# Side-chain swaps in a minibinder against a cupin domain

The target is a cupin type-2 domain-containing protein, or a domain of one, from unclassified Chloroflexota: MADQRIAWAKEIAQHDPIQEGEPFRQRFVHHSDRTSTAVTSIAAGQGIRLHIHRDHDEVVMVAEGELEFRIEGETTTLGAGVVVSVPAGVVHAPAHTREGCVVVSVFAPRFDPTKPDRHFIDDPS

The starting design is an 88-residue minibinder: QKLDDEYGFYSPKISEAAKEASKEILKYARENKDNIDLDKLSSMFRELKKKAEESKVYYYQNMETLQNALDTLEQKYGIKPDDLDIDN

Computed backbone of the complex, before any changes:
Amino acid sequence: MADQRIAWAKEIAQHDPIQEGEPFRQRFVHHSDRTSTAVTSIAAGQGIRLHIHRDHDEVVMVAEGELEFRIEGETTTLGAGVVVSVPAGVVHAPAHTREGCVVVSVFAPRFDPTKPDRHFIDDPS
Amino acid sequence: QKLDDEYGFYSPKISEAAKEASKEILKYARENKDNIDLDKLSSMFRELKKKAEESKVYYYQNMETLQNALDTLEQKYGIKPDDLDIDN
Repeated sequence: MADQRIAWAKEIAQHDPIQEGEPFRQRFVHHSDRTSTAVTSIAAGQGIRLHIHRDHDEVVMVAEGELEFRIEGETTTLGAGVVVSVPAGVVHAPAHTREGCVVVSVFAPRFDPTKPDRHFIDDPS
Repeated sequence: QKLDDEYGFYSPKISEAAKEASKEILKYARENKDNIDLDKLSSMFRELKKKAEESKVYYYQNMETLQNALDTLEQKYGIKPDDLDIDN
């Protein structure tokens, strides 16, 4: 595989688009001993359910589009360029995007894609 | 046994066989959303996992495709990975 240290999140999303029926699609694009980086596309009108990462901090940046982001019960609309810090164990969701979006996430420590640390939380209603 | 170069570098590629197997799983779930057979889903995921493991060049990207399918089923239909027998 080619070693590419510079990439455009939008091009990554375009080369591995959301498949029919998927509300979102995540791809890891870089791993080091200490961090992992993913690019995630979310389909128009969709989102990701509330969840936690038990053993990873996550920093999320909106690379393209707009996203209603829920964290600790509060919802904020995020545009491109906004960065959000999500410590391990914190309940959050990229809850809804009207037109679709692309986000970049850095996880620390390194994320094992064969044992993913994402645990969906039922909405207490 | 893992090759870090294949794991740690940007690569958007996945194998056609794994991609097709994932699409078949999502199609089955959509068409049978009111009566999903967990044994059949388990069998389909075992086939996807087998195809993912056969392609050493794209192993981790193929496993990500498997995880995206699992995430889709849990989000859309409430089917948890523990409800499925994927490893056997």

The site centers on the target's strand residues Phe24 to His31, with loops contributing Pro23, Gly47 to Arg49, and Pro113 to Phe120. The binder's third helix lies across this surface, while its N-terminal loop makes backbone hydrogen bonds with target Val29 and His31. All structures and outcomes here are computed rather than measured, so real binding may differ.

1. If Y10Q is made, predicted binding is comparable, and the starting design remains the current lead. Binder Tyr10, in the N-terminal loop, packs against target Ile12 and Val29 and pairs backbones with Val29; glutamine only grazes Val29. Neighboring binder Phe9 picks up target Gln4, Ala7 and Val29, which may compensate for the missing ring.

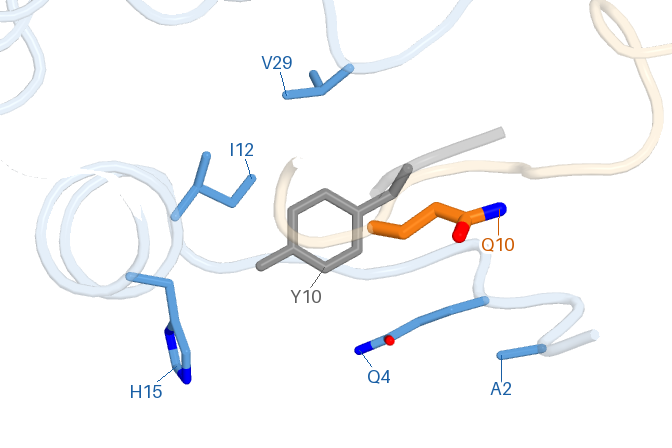
Y10Q with target Gln4, Ile12, His15 and Val29; in close-ups the old side chain is gray, the new one orange and the target blue. Throughout, dashed lines are the polar contacts of just the one model drawn; the discussion ignores those that don't recur across predictions.

2. With L26Q in place, the binder is expected to bind worse, and the swap is dropped. Leu26, in the binder's first helix, only brushes target Glu20 and Glu22, and glutamine makes no steady contact. Farther off, binder Thr65 loses its hydrogen bond to target Arg25. Leucine may help support the binder's own fold, though the contacts cannot establish that.

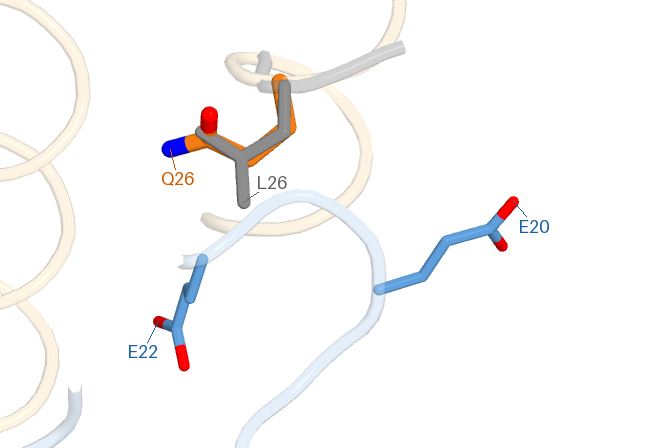
L26Q with target Glu20 and Glu22.

3. When V57L is modeled, the complex is about as stable as before, so valine stays. Neither side chain at this binder loop position holds on to the target. Elsewhere, binder Lys76 gains packing against target Pro23 while binder Tyr10 loses its packing against target Ile12 and Val29, to little net effect.

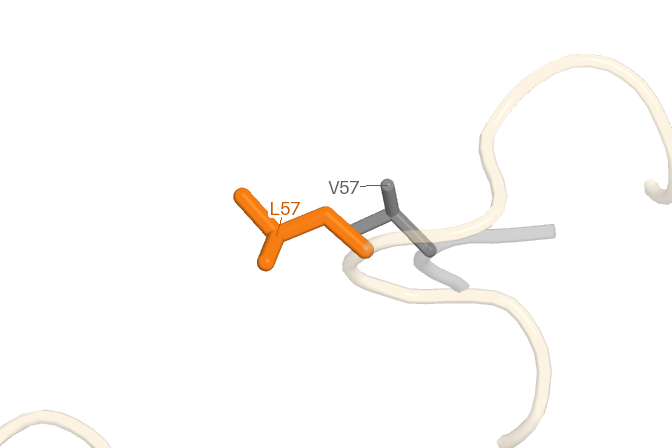
V57L, with no target residue near enough to draw.

4. Together, Y10E, E64D and T72Q decrease predicted affinity and are discarded. The variant has no reliable placement on the target, so only the old contacts can guide us. Besides removing the binder's Tyr10 ring, the swaps shorten Glu64, which lies against target Arg27 and Phe28, and lengthen Thr72, which rests on target Pro23. Any of them could be responsible.

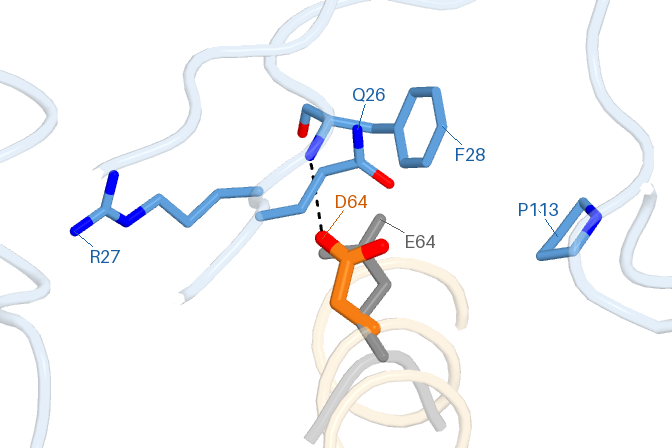
E64D with target Gln26, Arg27, Phe28 and Pro113.

5. If E6H is made, the model expects similar binding, and the current lead stands. Binder Glu6, in the N-terminal loop, has no steady partner, and histidine just skims target His30, His31 and Arg110. Binder Tyr10 loses its backbone bond to target Val29, while binder Lys76 gains contact with target Pro23. The glancing histidine contacts apparently add little.

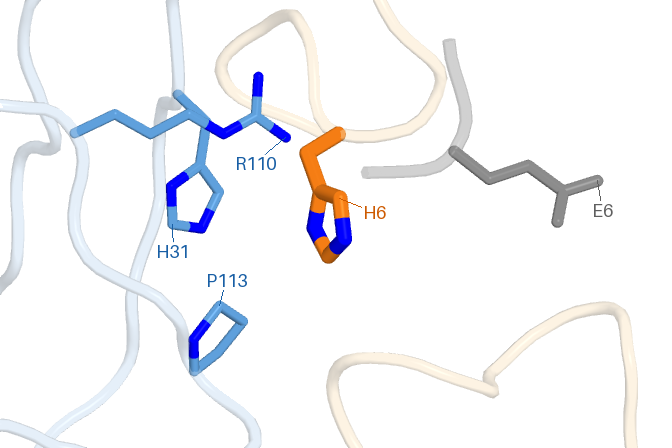
E6H with target His31, Arg110 and Pro113, the old binder overlaid on the new pose.

6. With V57F in place, predicted binding is much the same, and the swap is set aside. Even an aromatic ring finds no steady target contact from this loop. Other contacts shuffle: binder Phe9 takes over from Tyr10 at target Val29, and binder Lys19 forms a salt bridge with target Asp16. As with leucine, extra bulk here seems to offer nothing.

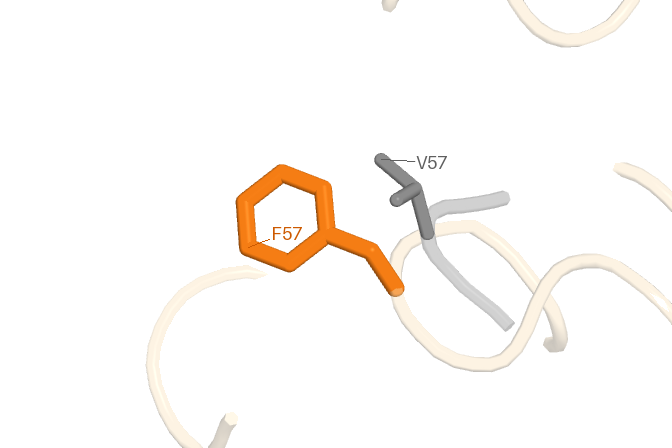
V57F, with no target residue within drawing range.

7. Modeling Y7K leaves the complex essentially unaffected, and the current lead is retained. The binder's Tyr7 ring lies against target His31, whereas lysine makes only fleeting contact with target Asp3 and His30. Binder Phe9 gains target Ala7 as binder Tyr10 lets go of target Ile12, suggesting a loop that can settle in several comparable ways.

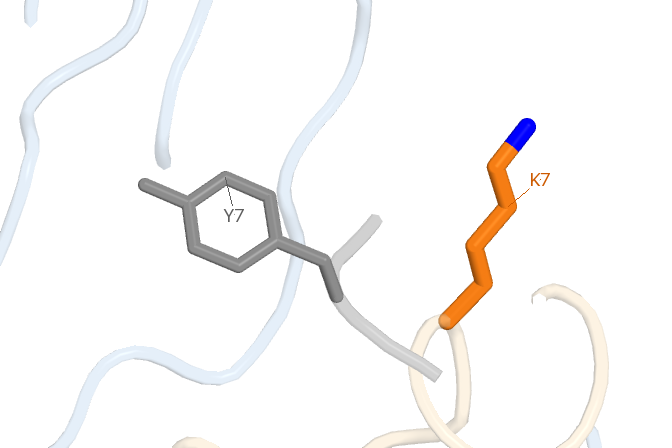
Y7K, the old binder overlaid on the new pose, with no target residue close enough to show.

8. The combination Y10V, K19R and L26M lowers predicted affinity and is not kept. Binder Val10 preserves the backbone bond to target Val29 but loses the tyrosine's packing. In the binder's first helix, Arg19 grazes target Gln19 as lysine does, and Met26 grazes target Glu20. Binder Phe9 makes the same gains as with Y10Q, so losing Leu26 is a plausible cause, though it is not isolated.

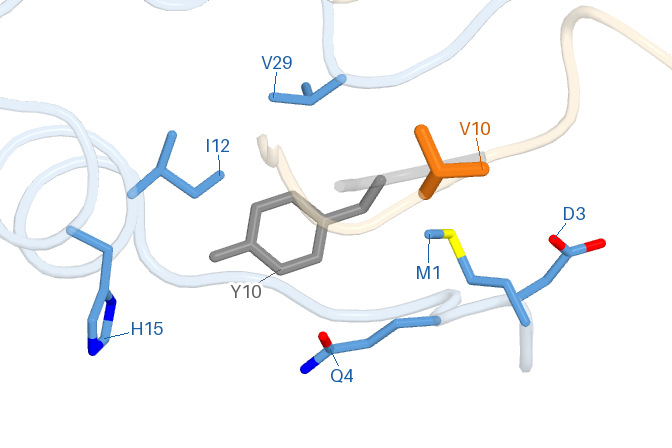
Y10V with target Asp3, Gln4, Ile12, His15 and Val29.

9. If Y7V is made, computed binding is comparable, and tyrosine stays. The small branched side chain gives up the packing against target His31 and finds no replacement. Since lysine is tolerated too, the ring at binder position 7 appears dispensable.

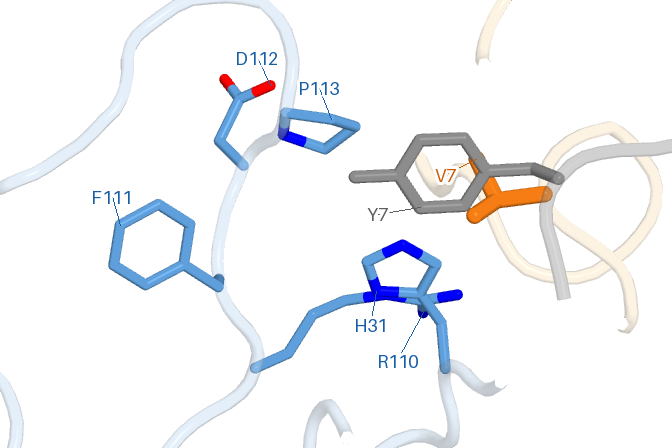
Y7V with target His31, Arg110, Phe111 and Pro113.

10. With L26S and Q75R in place, the binder is predicted to bind far worse, and both are rejected. No trustworthy pose emerges. In the current lead, third-helix Gln75 nestles among target Pro23, Phe24, Ile48 and Arg49 and hydrogen-bonds to the backbone of Gly47 and Arg49. Arginine is longer and would bring positive charge beside target Arg49, though losing the binder's Leu26 may also contribute.

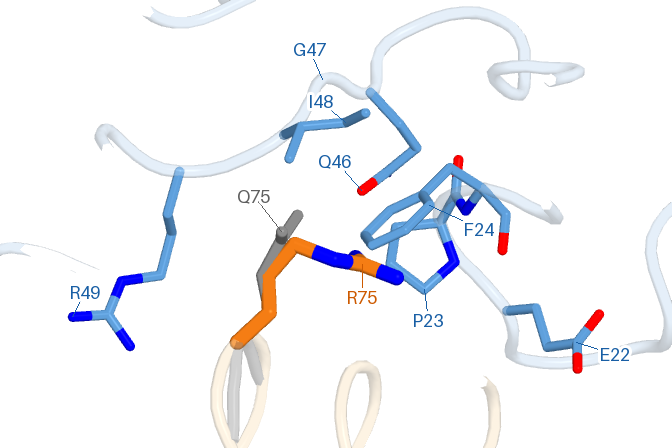
Q75R with target Pro23, Phe24, Gly47, Ile48 and Arg49, the variant overlaid on the earlier pose.

11. When Y7M and Q75V are modeled, the complex is greatly destabilized, so neither goes forward. Again the binder cannot be placed with confidence. Its position 7 has already accepted two very different residues, which points suspicion at Q75V. Valine is shorter than glutamine and has no amide to offer the backbone of target Gly47 and Arg49.

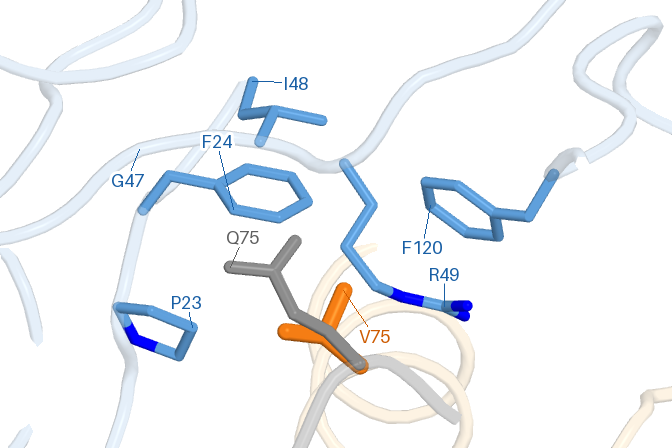
Q75V with target Pro23, Phe24, Gly47, Ile48, Arg49 and Phe120.

12. The pair Y10M and L26F reduces expected affinity and is left behind. Binder Met10 has no steady contact, forfeiting both the packing and the backbone bond at target Val29. Binder Phe26 does pack against target Glu22, and binder Lys19 pairs with target Asp16, but evidently these are not enough. Either swap could be costly, and this is another decline involving Leu26.

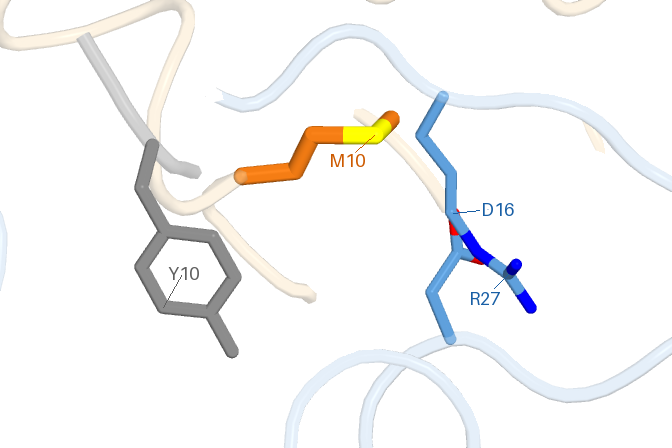
Y10M with target Asp16 and Arg27, the old binder overlaid on the new pose.

13. If E64Q and D71E are made, predicted binding is better, and this variant becomes the current lead. Both sit in the binder's third helix. Glu64 packs against target Arg27 and Phe28 and bonds to the Phe28 backbone; neutral Gln64 instead hydrogen-bonds to target Gln26 and packs against Gln26 and Phe28. Binder Glu71 keeps the aspartate's salt bridge to target Arg118, trading contact with target Phe24 for packing along Arg118 and Phe120. Its extra methylene may suit that surface, but the two swaps' contributions cannot be separated.

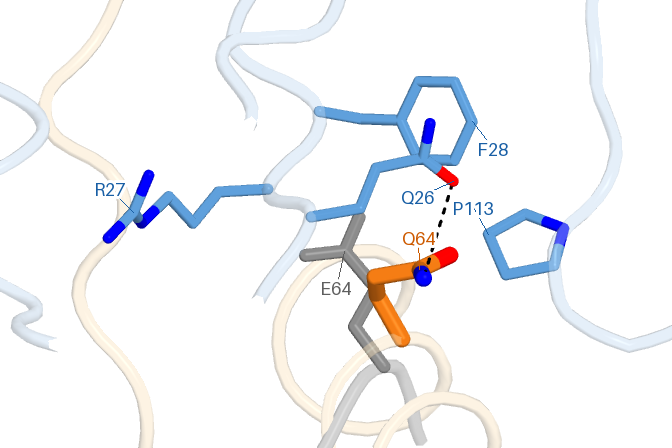
E64Q with target Gln26, Arg27, Phe28 and Pro113.

14. With D4G and D5E in place, the model expects weaker binding, and the pair is dropped. Binder Asp4 only brushes target His31, and neither Asp5 nor the replacements make steady contact. Yet the pose shifts: binder Pro12, Tyr59 and Thr65 lose target His15, Thr114 and Arg25, respectively, while binder Gln64 and Gln67 find new contacts. Glycine might loosen the loop, but the local contacts do not explain the shift.

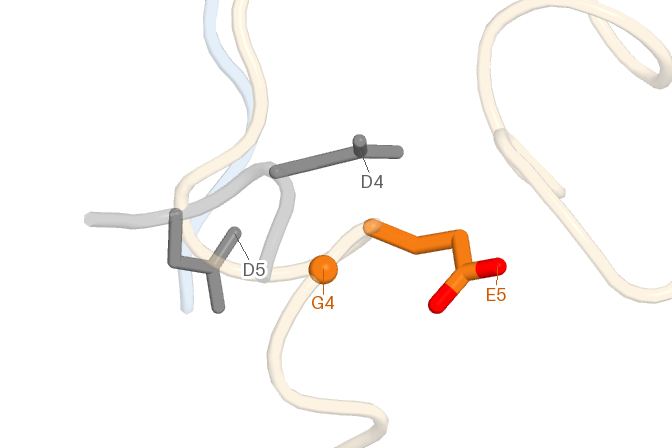
D4G and D5E, the old binder overlaid on the new pose, with no target residue near enough to draw.

15. Modeling E71R with Q75D destabilizes the complex severely, and the current lead is unchanged. There is no dependable pose to inspect. Binder Arg71 would replace the salt bridge to target Arg118 with like charges. Binder Asp75 is shorter than glutamine and, when charged, cannot donate a side-chain hydrogen bond to the target backbone around Gly47. Either could be damaging.

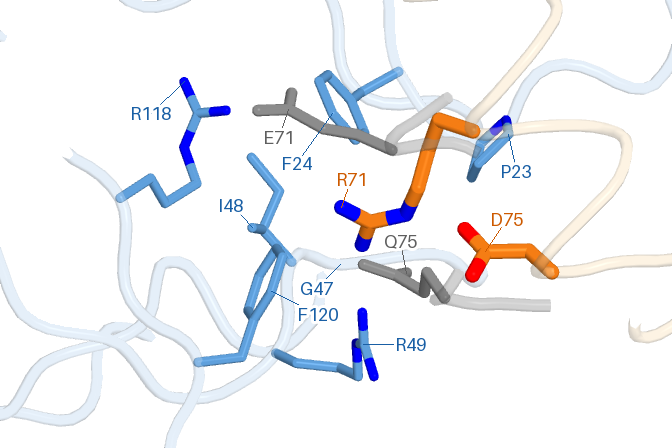
Q75D and E71R with target Gly47, Ile48, Arg49, Arg118 and Phe120.

16. Together, Y59F, Y60F and Q67V increase predicted affinity, and all are carried into the current lead. Each removes a polar group from the binder's third helix. Phe59 keeps the tyrosine's packing against target Thr114. Phe60 gives up a hydrogen bond to target Arg110, retains His31 and Pro113, and adds Phe28 and Phe111. Binder Val67 keeps target Pro116 but loses the glutamine's packing and hydrogen bond at Pro113. Although binder Met63 and Gln64 also shed contacts, this ring-rich patch seems to favor nonpolar partners; no single swap can take the credit.

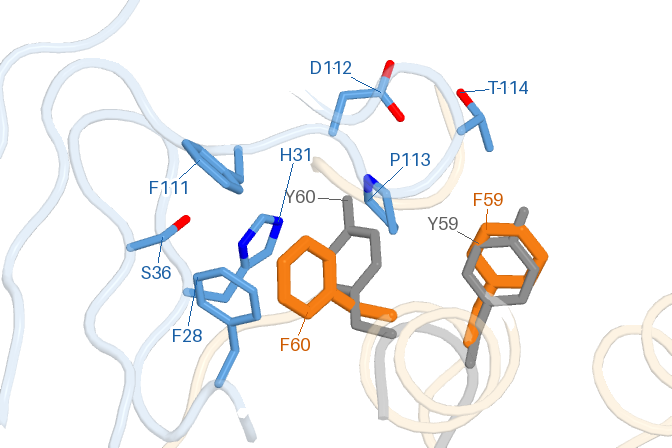
Y60F and Y59F with target Phe28, His31, Phe111, Pro113 and Thr114.

17. If K76M is made, computed binding improves, and the swap joins the current lead. Lys76, in the binder's third helix, hydrogen-bonds to the backbone of target Gly21 and packs against Pro23. Methionine keeps only the packing, perhaps covering the proline without the cost of partly burying a charge. Meanwhile, binder Arg30 gains a salt bridge and a hydrogen bond with target Glu20, and binder Phe9 loses target Ile12.

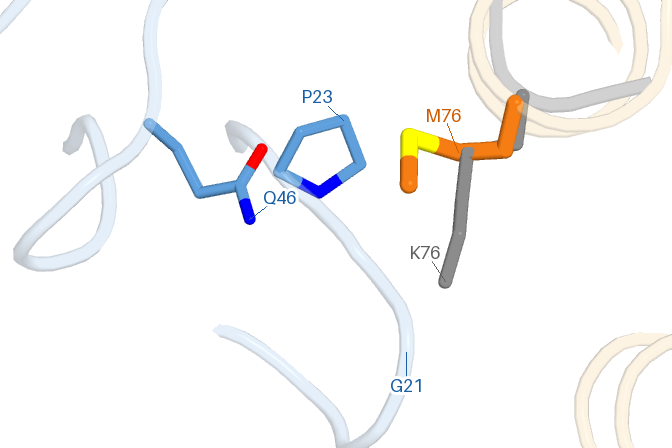
K76M with target Gly21, Pro23 and Gln46.

18. With R30I in place, the binder is expected to bind about equally well, so arginine stays. Isoleucine, in the binder's first helix, still packs against target Glu20 but makes neither the salt bridge nor the bond to its backbone. Those interactions therefore seem to contribute little, and probably do not account for the gain from K76M.

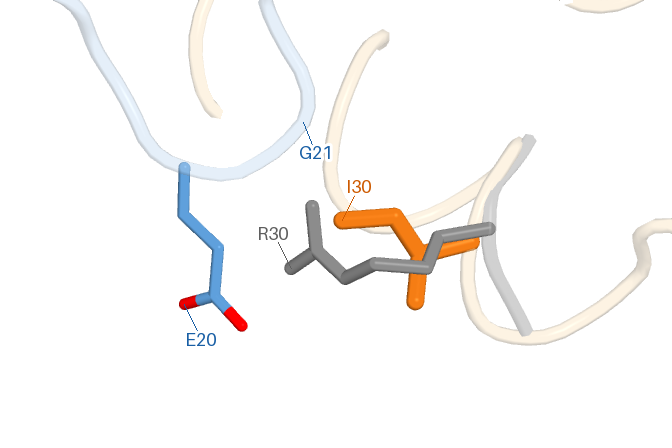
R30I with target Glu20 and Gly21.

The best design overall comes from trial 17 and carries Y59F, Y60F, E64Q, Q67V, D71E and K76M. It is predicted to bind far better than the start, with a confidently modeled interface.

Its sequence is: QKLDDEYGFYSPKISEAAKEASKEILKYARENKDNIDLDKLSSMFRELKKKAEESKVYFFQNMQTLVNALETLEQMYGIKPDDLDIDN

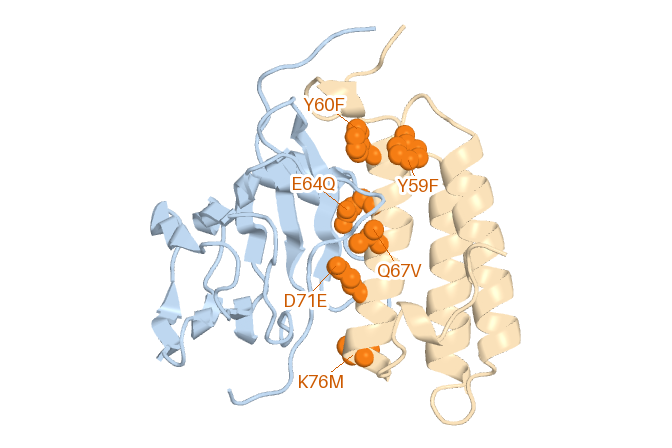
The final complex, target pale blue and binder pale orange, with side chains that differ from the start as orange spheres.

The predictions favor an interface carried by the binder's third helix. At one end, they favor nonpolar side chains: Phe59 on target Thr114, Phe60 against target His31 and Pro113, and Val67 on target Pro116. Along the middle, neutral amides suit the target strand, with binder Gln61 and Asn68 bonding to the backbone of Phe28 and Gln26, and binder Gln64 packing against Phe28. Farther along, the favored arrangement has binder Glu71 against target Arg118 and Phe120, binder Gln75 bonding to the backbone of target Gly47 and Arg49, and binder Met76 on target Pro23. Among the retained swaps, only K76M is tested alone.

The predictions argue most strongly against replacing binder Gln75, since arginine, valine and aspartate each accompany a large decline, albeit always alongside another swap. They also favor keeping binder Leu26 and the Asp4–Asp5 pair despite their sparse starting contacts, and caution against a positive charge facing target Arg118. Binder positions 6, 7, 30 and 57 tolerate the single swaps tried, as does position 10 with glutamine, but none of these brings a predicted gain.